# A nanobody against a Leptotrichia TIGR02646 family protein

The target is a putative TIGR02646 family protein from Leptotrichia, possibly a single domain of it. The site spans helices and a neighbouring strand and loop, mixing basic, amide and aliphatic side chains. All structures and binding effects here are computed rather than measured.

Target: MITEIFLTSCSDENTCGHWKQSDWDNKLFINPVEENPEEYFSYSIRTGKIIPKEEIGLKYEKAIKTIEILNLNENKLCEYRKKYINQIINSIRNFKNDDEKIEIINYFDELPTLKKFLIGNIKIL

Starting nanobody: QVQLQESGGGLVQAGGSLRLSCAASGSFSDVIYMDWDRQAPGKQRELVATINDDGDTYYADSVKGRFTISRDNAKNTVYLQMNSLKPEDTAVYYCNALVELDDGGLGNYWGQGTQVTVSS

Numbering runs sequentially along each chain, not by an antibody scheme. Substitutions are always in the binder, and target residues are labelled as such.

## Trial 1: D30Y, Y33M, Y58T, L98Y

D30 rests on target R46, Y33 hydrogen-bonds to target R93 and the L125 backbone, Y58 to target N94, and L98 meets target I124 and L125. The binder with these four substitutions should bind much less avidly than the running best, here the starting design. No reliable pose emerges, and the loss cannot be assigned to one position.

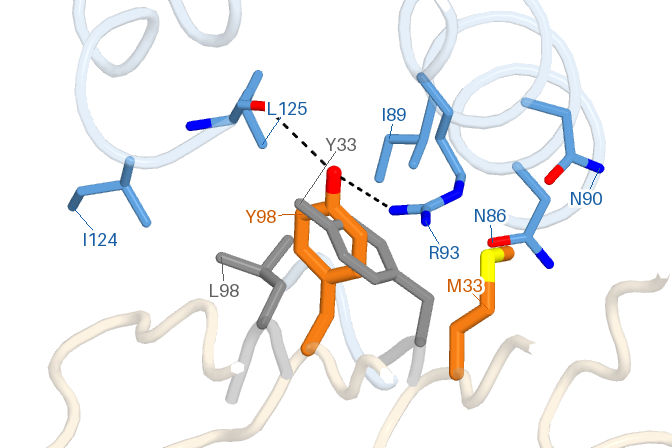
Y33M and L98Y near target I89, R93, I124 and L125, with old side chains gray, new ones orange and target residues blue. These views use one predicted model apiece and draw its polar contacts as dashes; the text counts only contacts that most of the models share.

## Trial 2: N108D

In CDR3, N108 lies against target I124 and hydrogen-bonds to its backbone. Introducing N108D is predicted to lower binding sharply. The new pose is uncertain, but aspartate keeps the shape while losing the amide donor, so it may leave a charge facing a backbone carbonyl.

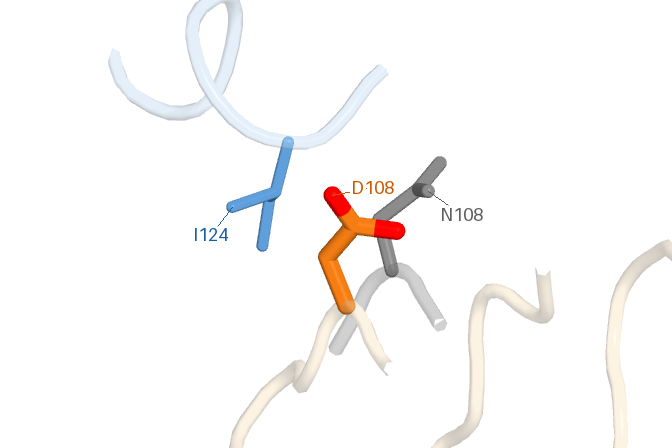
N108D beside target I124.

## Trial 3: S29T, L106I

S29 in CDR1 grazes target R46, while L106 in CDR3 nestles among target I45, N121 and I124. Consider this pair, which tends to worsen modelled binding. No dependable contacts emerge. Beta-branched isoleucine may fit that patch poorly, though the threonine could also contribute.

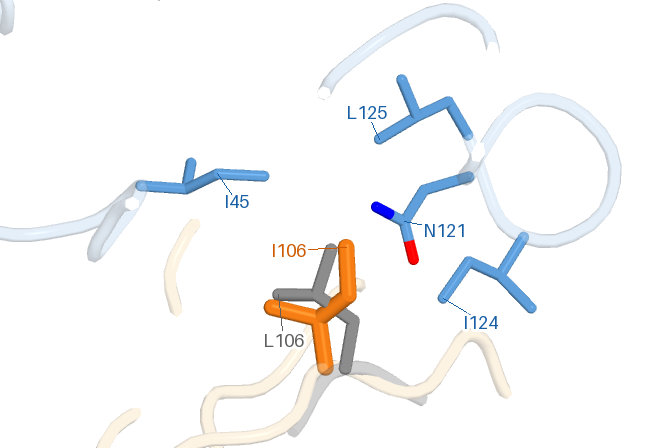
L106I among target I45, N121, I124 and L125.

## Trial 4: Y33D

Besides making its hydrogen bonds, Y33 in CDR1 covers target I89 and R93. The binder with Y33D should bind far less avidly than the running best. Its placement is unresolved. Aspartate is probably too short and polar to replace the ring's packing, even with an arginine nearby.

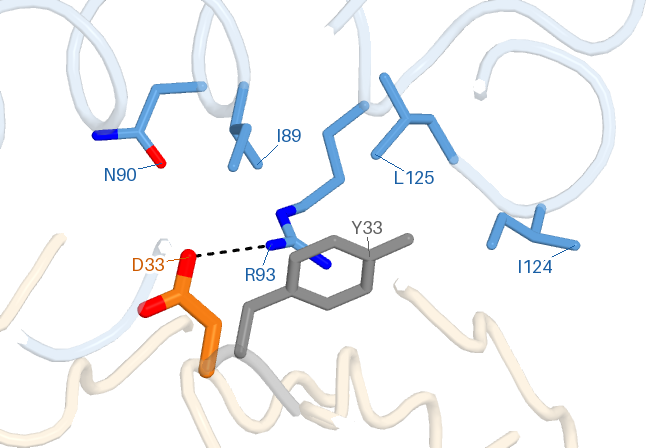
Y33D near target I89, N90, R93 and L125.

## Trial 5: E100Q

E100 in CDR3 hydrogen-bonds to target S44 and the backbone of target I45 and R46, and forms a salt bridge with that arginine. Introducing E100Q is expected to lower binding. The geometry is uncertain, but glutamine's similar size suggests that what matters is the carboxylate, with its charge and two acceptor oxygens.

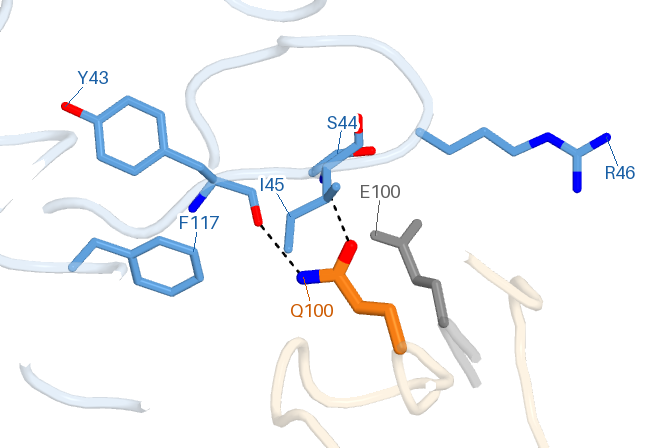
E100Q beside target S44, I45 and R46.

## Trial 6: D53P

D53 in CDR2 forms a salt bridge with target K82. Proline here tends to worsen predicted binding. No trustworthy pose results; losing the charge pair is a plausible cause, as is proline's constraint on the loop backbone.

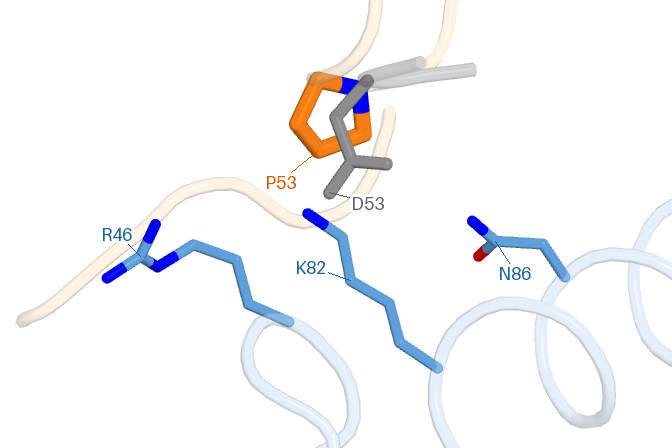
D53P near target R46, K82 and N86.

## Trial 7: T50P, D54Q, Y58E, L106V

In CDR2, T50 brushes target R93, while D54 and Y58 hydrogen-bond to target N86 and N94 respectively. L106 sits against target I45, N121 and I124. This variant should bind much less avidly than the running best. It cannot be placed reliably. Proline might distort CDR2 and valine might underfill its patch, but neither is tested alone.

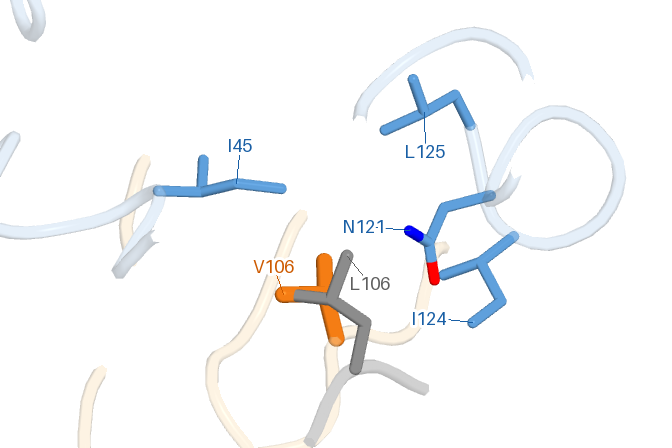
L106V among target I45, N121, I124 and L125.

## Trial 8: S29D

S29 sits at the rim, just reaching target R46. Introducing S29D is predicted to raise binding, and this becomes the running best. D29 itself has no persistent contact. Elsewhere, Y33 switches its hydrogen bonds to target N86 and N90, N96 gains one to target R93, and Y58 loses its bond to target N94. Longer-range attraction to a basic site may help, but the contacts give no clear explanation.

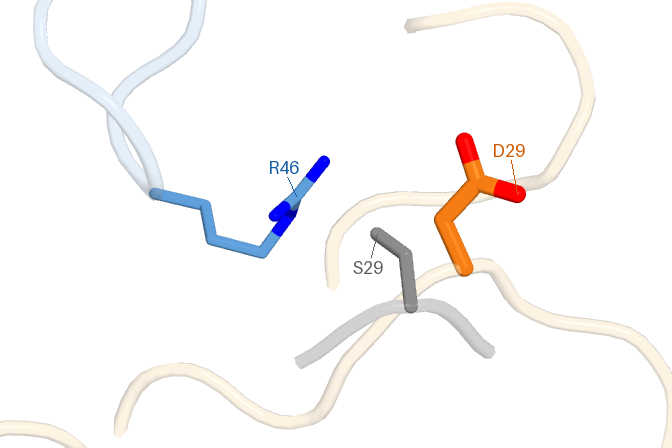
S29D near target R46.

## Trial 9: D54Q, N108W

D54 hydrogen-bonds to target N86, and N108 to the backbone of target I124. Consider these two enlargements, which tend to worsen computed binding greatly. The pose is unsettled. Tryptophan may crowd the space that suits a small amide, although D54Q could share the cost.

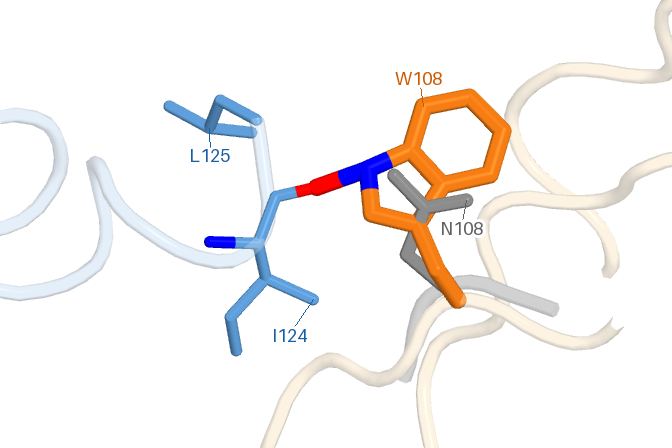
N108W beside target I124 and L125.

## Trial 10: N96G, E100Y

In CDR3, N96 hydrogen-bonds to target R93, and E100 holds the target segment from S44 to R46. The binder with both substitutions should bind far less avidly than the running best. No convincing complex forms in the prediction, plausibly because glycine offers no side chain and tyrosine cannot reproduce a carboxylate's network.

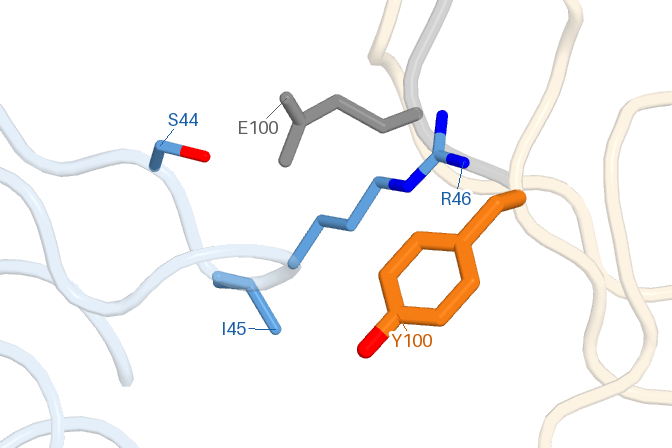
E100Y beside target S44, I45 and R46.

## Trial 11: D29F, D30A, Y33F, N108S

D29 has no lasting partner, D30 now pairs with target R46, Y33 hydrogen-bonds to target N86 and N90, and N108 to the target I124 backbone. Introducing this set is expected to lower binding substantially.

F29 and A30 lean on target R46, F33 on target I89 and R93, and S108 on target I124, while D54 gains a salt bridge to target K82. Packing survives, but the substituted positions lose their polar bonds, which may together account for the drop.

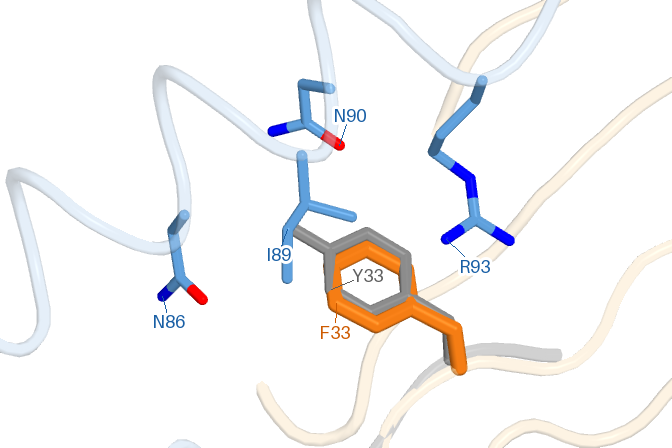
Y33F against target N86, I89, N90 and R93.

## Trial 12: D30Q, T50D, N52A, D53Y

D30 and D53 form salt bridges with target R46 and K82 respectively; T50 skims target R93, and N52 skims target N86 and N90. This combination tends to worsen modelled binding severely. With no secure pose, the cause is inferred: two charge pairs are removed, and the acid added at 50 apparently does not compensate.

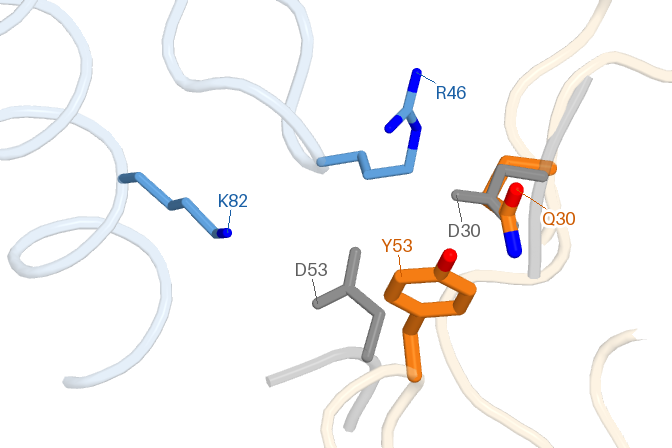
D53Y and D30Q with target K82 and R46.

## Trial 13: Y33S, N96W, E100Y, L106F

Y33 and N96 engage the target helix around R93, E100 the target segment from S44 to R46, and L106 target I45, N121 and I124. The resulting binder should bind much less avidly than the running best. Its contacts cannot be trusted, though lost packing at 33 and crowding from three new CDR3 aromatics are both plausible.

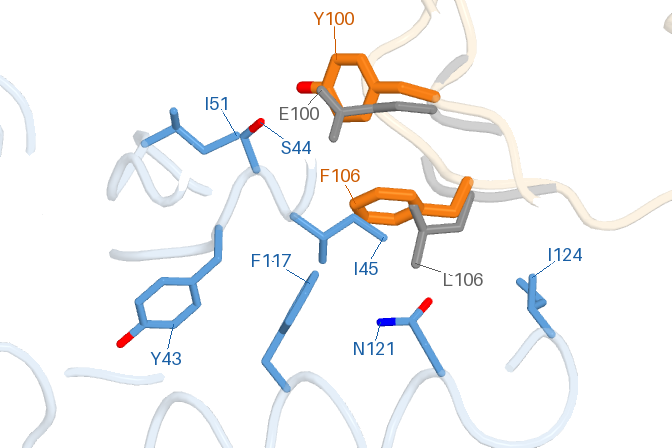
L106F and E100Y, laid onto the earlier design's pose, near target S44, I45, N121 and I124.

## Trial 14: Y33W, D53A, L98F, L106P

Y33 covers target I89 and R93, D53 pairs with target K82, L98 touches target L125, and L106 fills the patch around target I45. Introducing all four is predicted to lower binding steeply. No pose is well supported. Larger rings, a missing charge and a proline in CDR3 could each contribute.

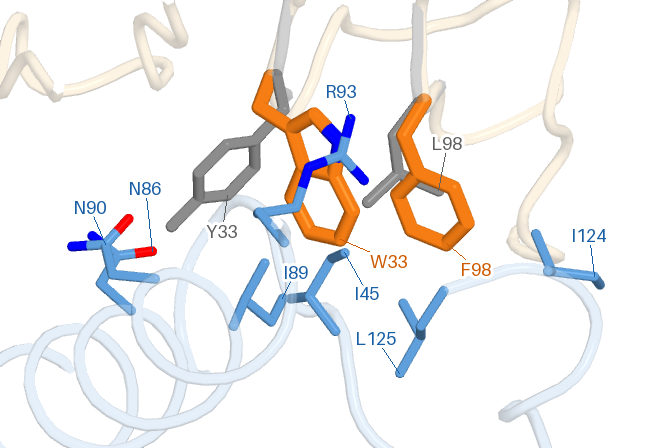
Y33W and L98F, laid onto the earlier design's pose, near target I89, R93, I124 and L125.

## Trial 15: G104A

G104 in CDR3 makes no sustained contact with the target. Consider G104A, which tends to improve predicted binding and joins S29D in the running best. Alanine also has no steady partner, but D102 gains a salt bridge to target R46 and Y58 re-engages target N94. D30 and N108 lose their packing against target R46 and I124 respectively. The effect looks indirect, perhaps through a less flexible loop.

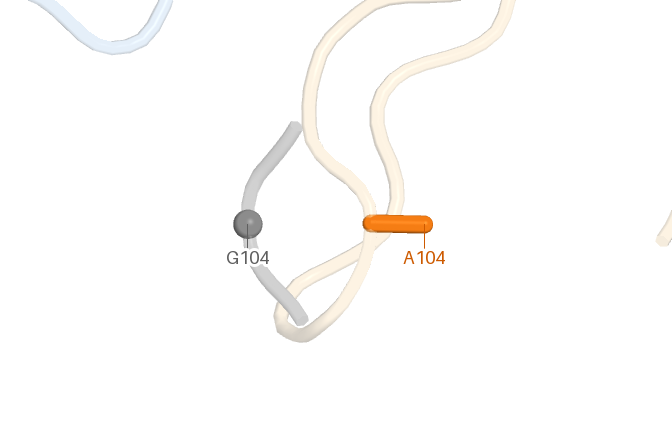
G104A, with the old binder laid onto the new pose and no target residue close enough to draw.

## Trial 16: D56Y, Y58N

In CDR2, D56 hardly reaches target N90, while Y58 lies on target N94 and hydrogen-bonds to it. The binder with this pair should bind more avidly than the running best, and both substitutions are kept. Y56 now rests against target N90, and N58 has no stable contact. An aromatic ring may be more useful at 56 than at 58, though the two effects are not separated.

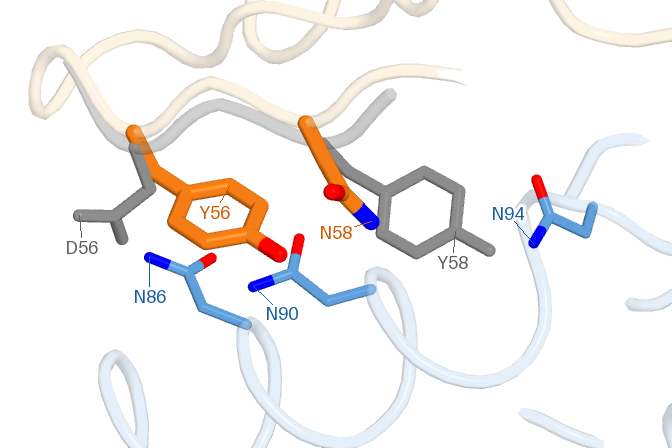
D56Y and Y58N near target N86, N90 and N94.

## Trial 17: D35E

D35 in CDR1 sits against target R93 in a salt bridge. Introducing D35E is expected to lower binding drastically. The new arrangement is undetermined. Since the charge is unchanged, the extra methylene probably pushes the carboxylate out of register with the arginine.

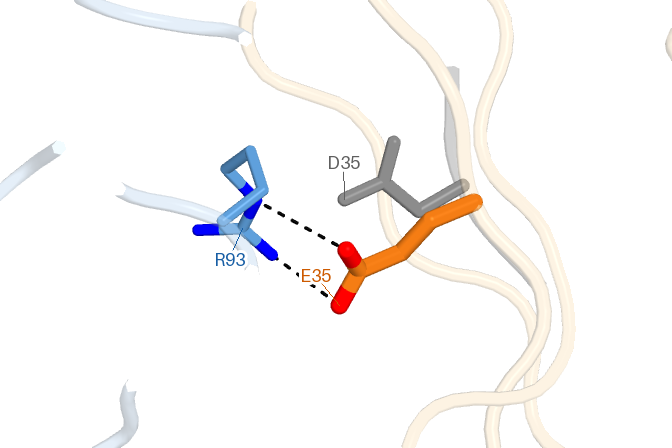
D35E beside target R93.

## Trial 18: D29S, D30G, Y33M, N52D

D29 now grazes target R46, and D30 pairs with it. Y33 covers target I89 and R93 and hydrogen-bonds to target N90 and the N86 backbone, while N52 only brushes those two asparagines. Together these substitutions tend to improve computed binding, and all are carried forward.

The restored S29 leans on target R46, which G30 scarcely reaches. M33 lies against target N90 and R93, and D52 hydrogen-bonds to target N90. D53 adds a bond to target N86, and L98 reaches target I89. CDR2 may be taking over tyrosine's polar role while methionine supplies packing. Y33M also appears in trial 1 with the opposite outcome, so it earns no separate credit.

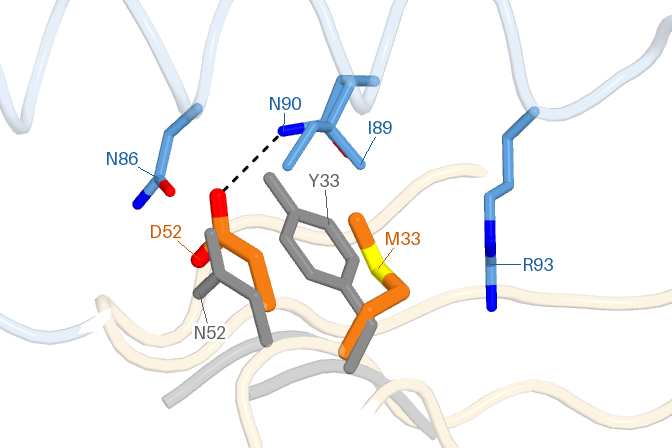
Y33M and N52D against target N86, I89, N90 and R93.

## The resulting design

The overall best comes from trial 18 and is predicted to bind far better than the start. It carries D30G, Y33M, N52D, D56Y, Y58N and G104A, with position 29 back to serine.

Final nanobody: QVQLQESGGGLVQAGGSLRLSCAASGSFSGVIMMDWDRQAPGKQRELVATIDDDGYTNYADSVKGRFTISRDNAKNTVYLQMNSLKPEDTAVYYCNALVELDDAGLGNYWGQGTQVTVSS

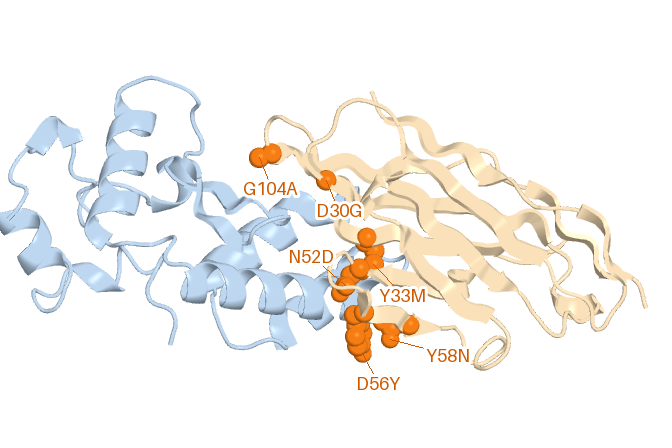
The whole final complex, with the target pale blue, the binder pale orange and side chains that differ from the start as orange spheres.

## What this target wants

The predictions favor precisely placed acids facing the target's basic residues: D35 at target R93, D53 at target K82, and E100 at target R46 and the adjoining backbone. They also favor asparagine at 108, against the target I124 backbone. Single substitutions support all four choices.

Around these, the preferred model has leucines at 98 and 106 on the target's aliphatic surface, and a sizeable uncharged side chain at 33, either tyrosine or, with its accompanying substitutions, methionine. D52, D54, Y56 and N96 line the helix bearing target N86, N90 and R93, although their individual worth is untested. Alanine is favored over glycine at 104, and positions 29, 30 and 58 can vary in some combinations.

The predictions argue against lengthening the acid at 35, neutralizing it at 100, placing aspartate at 33 or 108, or putting proline at 53. Every combination that adds an aromatic to CDR3 or replaces L106 is also predicted to bind less well.